Scientist: The minibinder covers a mostly helical surface, with neighbouring loops and strands, on an Activator of Hsp90 ATPase 1 family protein from Beijerinckia indica.

Target: MTEETKPTRNIVAETDVPFPIEQVWRAITDSEYIALWFMKNDLKPEFGHKFTFRSRPIERWDGEFQCQVLDVEENQKISYTWKGGHQELKGFGHFIDTMAIWTLTPNADGSTHVRFEHEGFDMSEEMDGCFEAMSKGSQSILRTLNKMMPDFVEEWATTNS

Starting binder: RRRREWRERFEELADRLLAKLKAKGGKDGVSAEEVFEIIEEVVEEFDDDDDDVYDMLWMLLYMGLGPFLNEQ

Colleague: Structures and binding effects alike are computed, not measured, and may be mistaken. Each variant is built on and compared with the template, the best design so far.

Scientist: Do the binder substitutions D52→N and E71→P tend to improve or spoil binding?

Colleague: Neither, in the prediction, so the template stays. In helix 3, N52 replaces a salt bridge to target K147 with a hydrogen bond, perhaps an adequate exchange. Loop position 71 has no lasting contact either way.

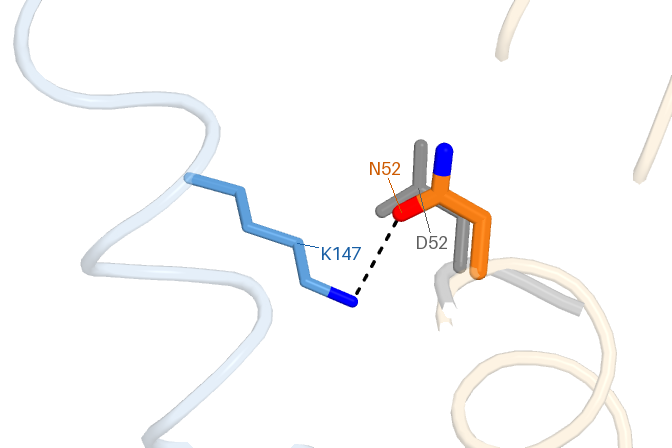
D52→N beside target K147, with the old side chain gray, the new orange and target residues blue. Dashes in these pictures mark polar contacts in a single prediction; the text goes by what most predictions agree on, which may be fewer bonds.

Scientist: Would R3→L, A14→I and D15→K be a gain or a loss?

Colleague: A predicted loss. Helix 1 gives up salt bridges to target E155 and R56, and position 14 also leaves R56. Lysine probably suits that positive neighbour poorly, and L3's new packing against target M148, D151 and F152 apparently cannot compensate.

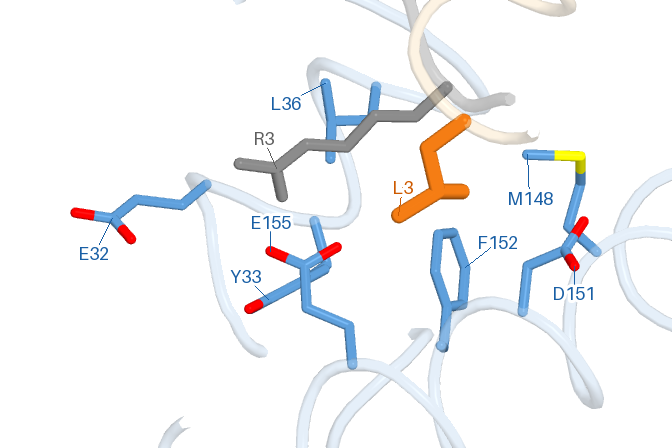
R3→L near target L36, M148, F152 and E155.

Scientist: Is the variant with E11→Q, D51→S and L61→A stronger or weaker than the template?

Colleague: Weaker, as modelled. Neutral Q11 hydrogen-bonds to target R56 but loses the salt bridge, a plausible cause. Meanwhile S51 gains a hydrogen bond to target K147, and A61 still meets target F92.

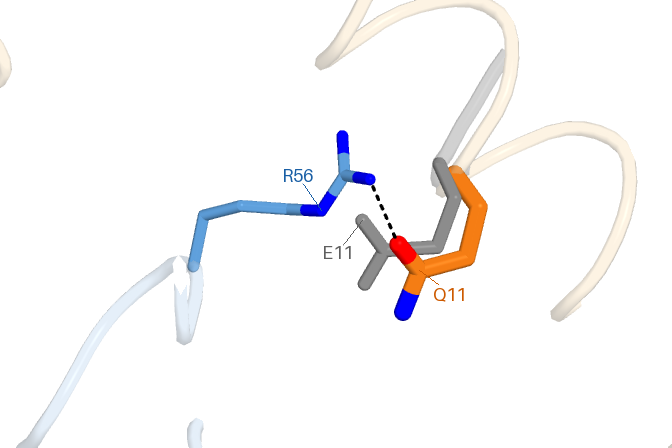
E11→Q beside target R56.

Scientist: Do E11→K, Y54→W and M63→Y improve or spoil binding?

Colleague: They are predicted to spoil it badly. No reliable placement emerges, so the new contacts are unknown. Possibly K11 repels target R56, or tyrosine crowds the spot where M63 meets target F38 and M39. The original Y54 only grazes the target.

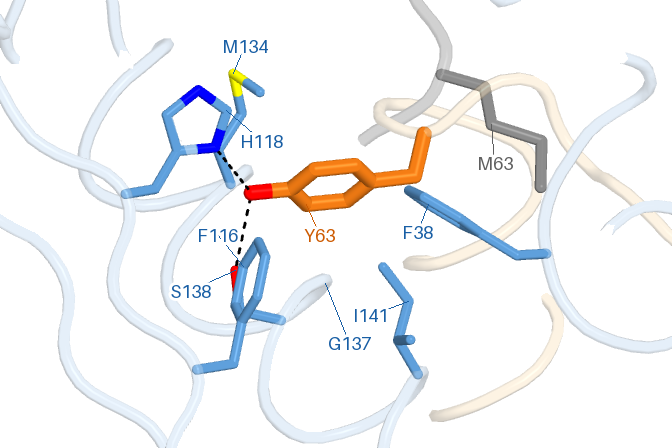
M63→Y with target F38, F116 and H118.

Scientist: Are D15→E and P67→E a gain or a loss?

Colleague: A computed loss. E15 keeps its charge yet only brushes target R56, suggesting that the salt bridge depends on geometry too. Loop residue 67 also moves from target I58 to G93.

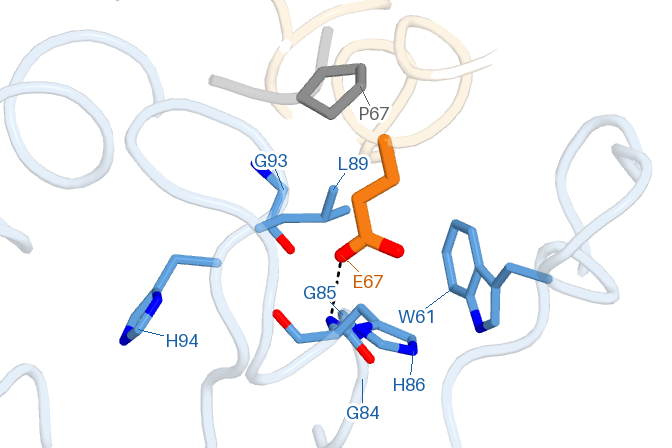
P67→E near target W61, L89 and G93.

Scientist: Is the binder stronger or weaker with L61→M, Y62→S and L69→F?

Colleague: Predicted weaker. Y62 in helix 3 fills a target pocket including F38, W82, F116, M134 and I141, and hydrogen-bonds to H118. Little serine touches only target G137, and the binder shifts. M61 retains target F92 while F69 loses target L89, so the cost may be shared.

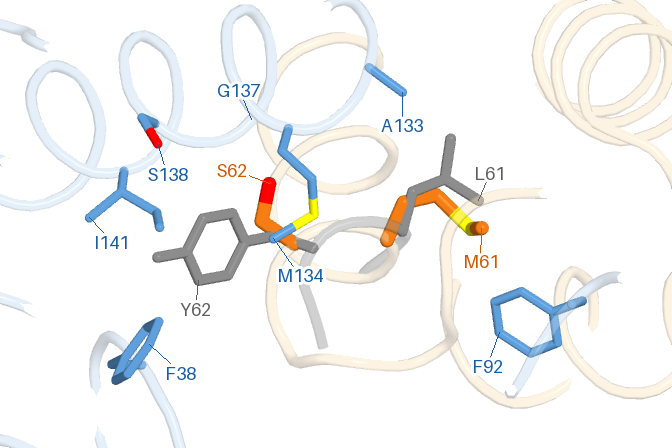
Y62→S and L61→M near target F38, F92 and G137.

Scientist: Do R3→Q and E11→Y help or hurt?

Colleague: They hurt predicted binding. Q3 trades target L36 and E155 for M148, and Y11 scarcely reaches target R56. Losing the salt bridges at these positions may explain it.

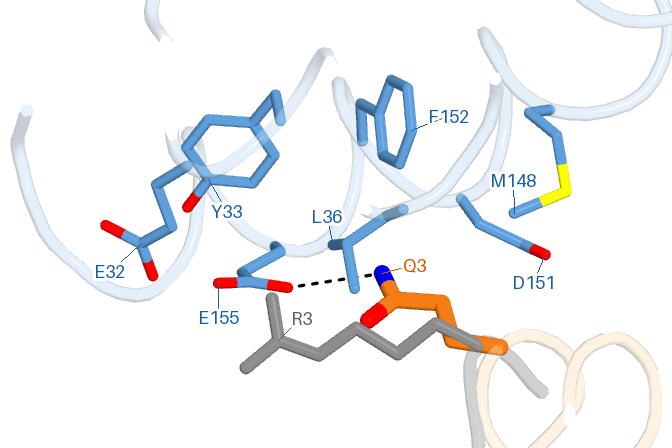
R3→Q near target L36, M148 and E155.

Scientist: Would R3→K with W6→N be a gain or a loss?

Colleague: An expected loss. K3 keeps target L36 but, although positive, loses the bridge to E155. N6 lacks the broad ring that rests against target T144.

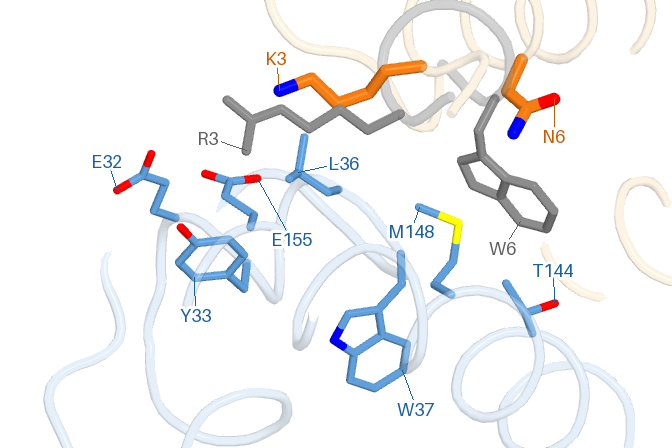
R3→K and W6→N near target L36, T144 and E155.

Scientist: Is the R3→P, A32→I and W58→N variant stronger or weaker?

Colleague: Stronger in the prediction, and it becomes the template. P3 lies against target M148, D151 and F152, while binder R4 takes over target L36 and E155 and adds a salt bridge to E32. That handover may distinguish it from earlier substitutions at position 3. N58 exchanges packing on target A133 and K136 for a hydrogen bond to S140, and I32 leaves target G129. None can be credited alone.

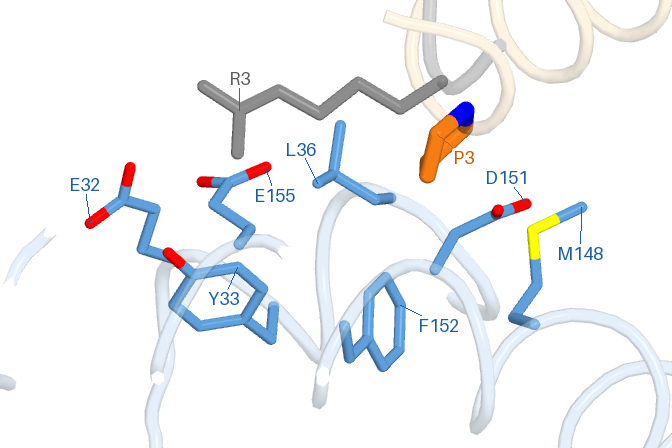
R3→P near target M148, D151 and F152.

Scientist: Do R2→Y and M59→F improve or spoil binding?

Colleague: They spoil it, as computed. Y2 rests on target K147 and M148, giving up a salt bridge to D151. F59 additionally reaches target W37, but its bulk may disturb its neighbours: N58 loses target S140, and Y62 loses target F38.

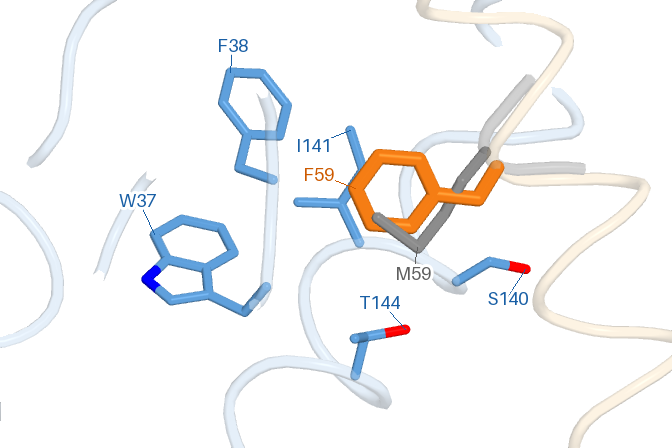
M59→F among target W37, F38, I141 and T144.

Scientist: Are L18→I and Y62→Q a gain or a loss?

Colleague: A modelled loss. I18 largely withdraws from target R56. Q62 hydrogen-bonds to target S138 but loses the pocket's aromatic residues.

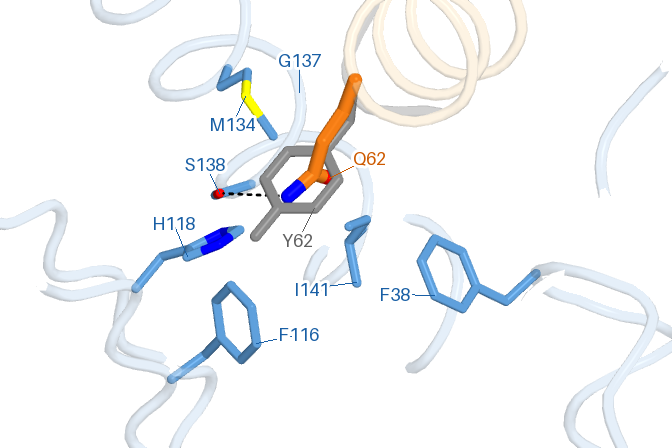
Y62→Q near target H118, M134 and S138.

Scientist: Is the binder stronger or weaker with M59→I, Y62→A and M63→E?

Colleague: Neither, it is predicted about on par, and the template stays. All three positions lose target F38, and A62 touches only target M134. The binder shifts and P67 meets target W61, but the contacts don't explain why so much lost packing is tolerated.

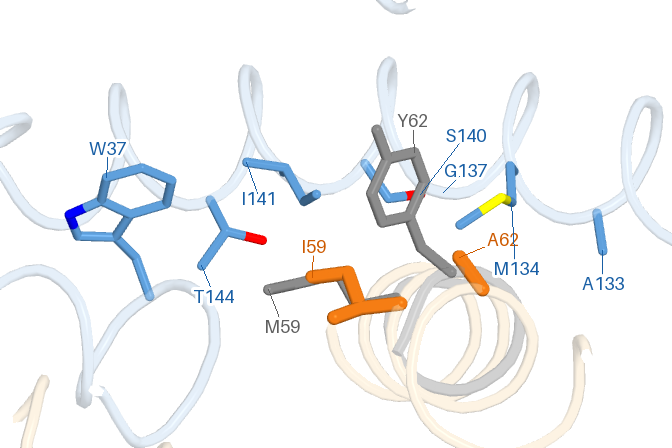
Y62→A and M59→I near target M134, S140 and I141.

Scientist: Do P67→A and L69→V help or hurt?

Colleague: They help predicted binding, and both enter the template. These loop positions have little contact beforehand; now A67 meets target I58 and V69 meets target F92. Removing proline's constraint may let the loop settle against these hydrophobic side chains.

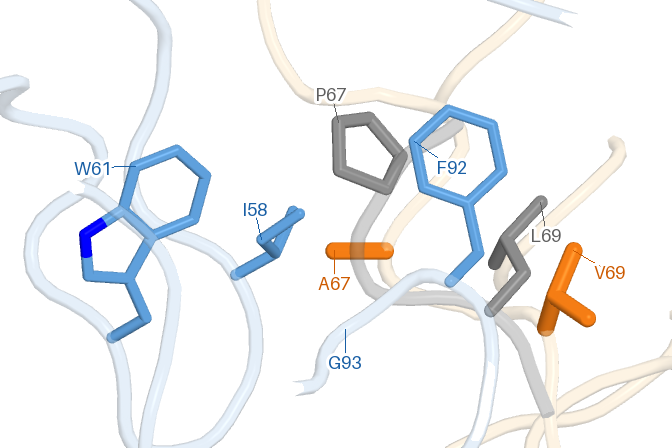
P67→A and L69→V near target I58 and F92, with the old binder overlaid on the new pose.

Scientist: Would A14→V and L18→V be a gain or a loss?

Colleague: A predicted loss. Both still touch target R56, while W6 loses target W37, M63 loses target F38, and other contacts form. Valine branches close to the backbone, which may suit helix 1 poorly.

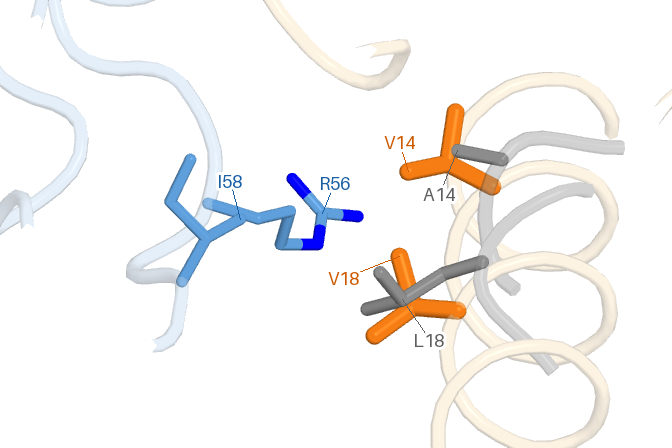
L18→V and A14→V beside target R56 and I58.

Scientist: Is the R4→Y, R7→V and Y62→D variant stronger or weaker?

Colleague: Far weaker, as modelled. Y4 loses the salt bridge to target E155, and V7 cannot reproduce arginine's hydrogen bonds to the target backbone at A35, L36 and F38. D62 loses the bond to target H118 and brings charge to a largely hydrophobic pocket, probably a further cost.

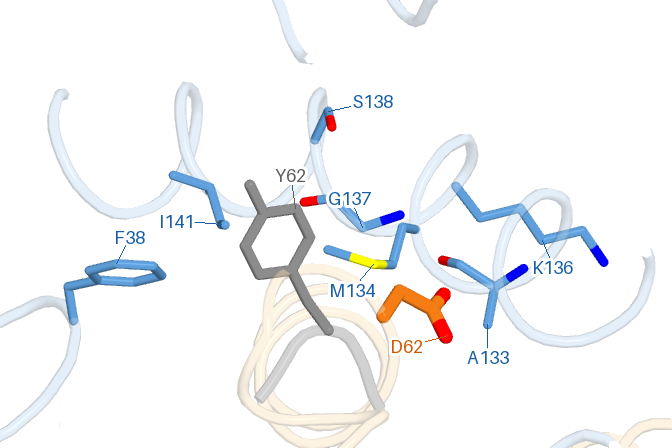
Y62→D near target F38, M134 and G137.

Scientist: Do G25→A and M63→N improve or spoil binding?

Colleague: They are expected to improve it, and both carry forward. N63 keeps methionine's contacts with target F38, M39 and S55, and adds a hydrogen bond to F38's backbone. A25 makes no lasting contact but may steady helix 1, so either could contribute.

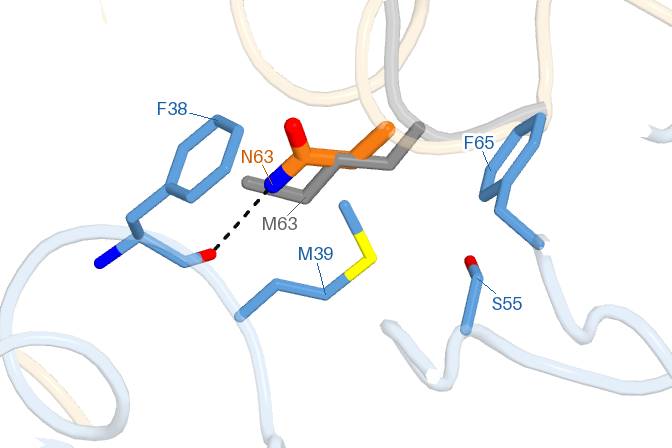
M63→N beside target F38, M39 and S55.

Scientist: Are F10→Y, A14→L and L18→Y a gain or a loss?

Colleague: A large predicted loss. Y10 loses a faint contact with target F38. L14 and Y18 still meet target R56, but binder E11 loses its backbone hydrogen bond there, suggesting that larger neighbours disturb the fit around this arginine.

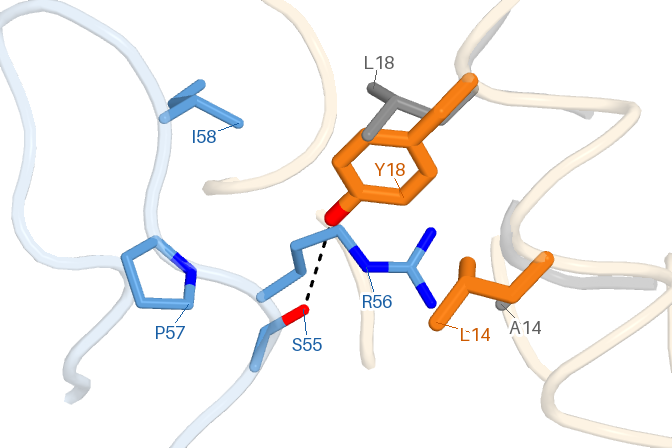
L18→Y and A14→L near target R56 and I58.

Scientist: Which design comes out best overall?

Colleague: The one carrying R3→P, G25→A, A32→I, W58→N, M63→N, P67→A and L69→V, predicted to bind far better than the start.

Final binder: RRPREWRERFEELADRLLAKLKAKAGKDGVSIEEVFEIIEEVVEEFDDDDDDVYDMLNMLLYNGLGAFVNEQ

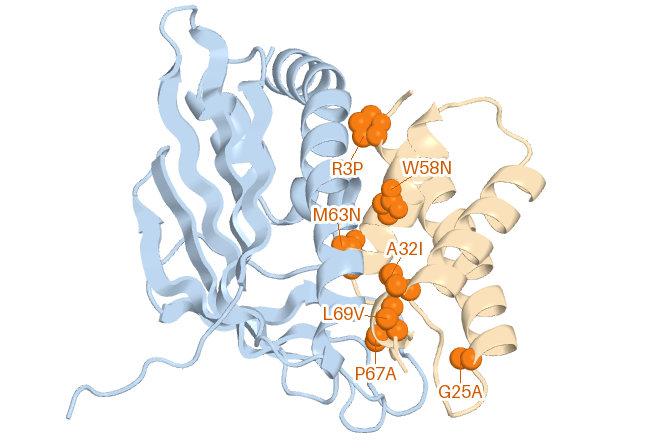
The final complex, with the target pale blue, the binder pale orange and substituted side chains as orange spheres.

Scientist: What does this target want from a binder?

Colleague: In helix 1, the predictions favor acidic E11 and D15 around target R56, flanked by A14 and L18, with W6 for packing and arginines at 4 and 7 for target E155 and the backbone near L36.

In helix 3, they favor D55 facing target R143 and K147, aspartate or asparagine at 52, methionine at 59, and N63 bonding to the target backbone. Y62 is the preferred pocket filler, although a shifted variant manages with alanine. In the loop, small hydrophobic residues suit 67 and 69.

They disfavor removing the acids near target R56, bulky or branched replacements at 14 and 18, and serine, glutamine or aspartate at 62. Because the substitutions come in groups, each preference remains an inference.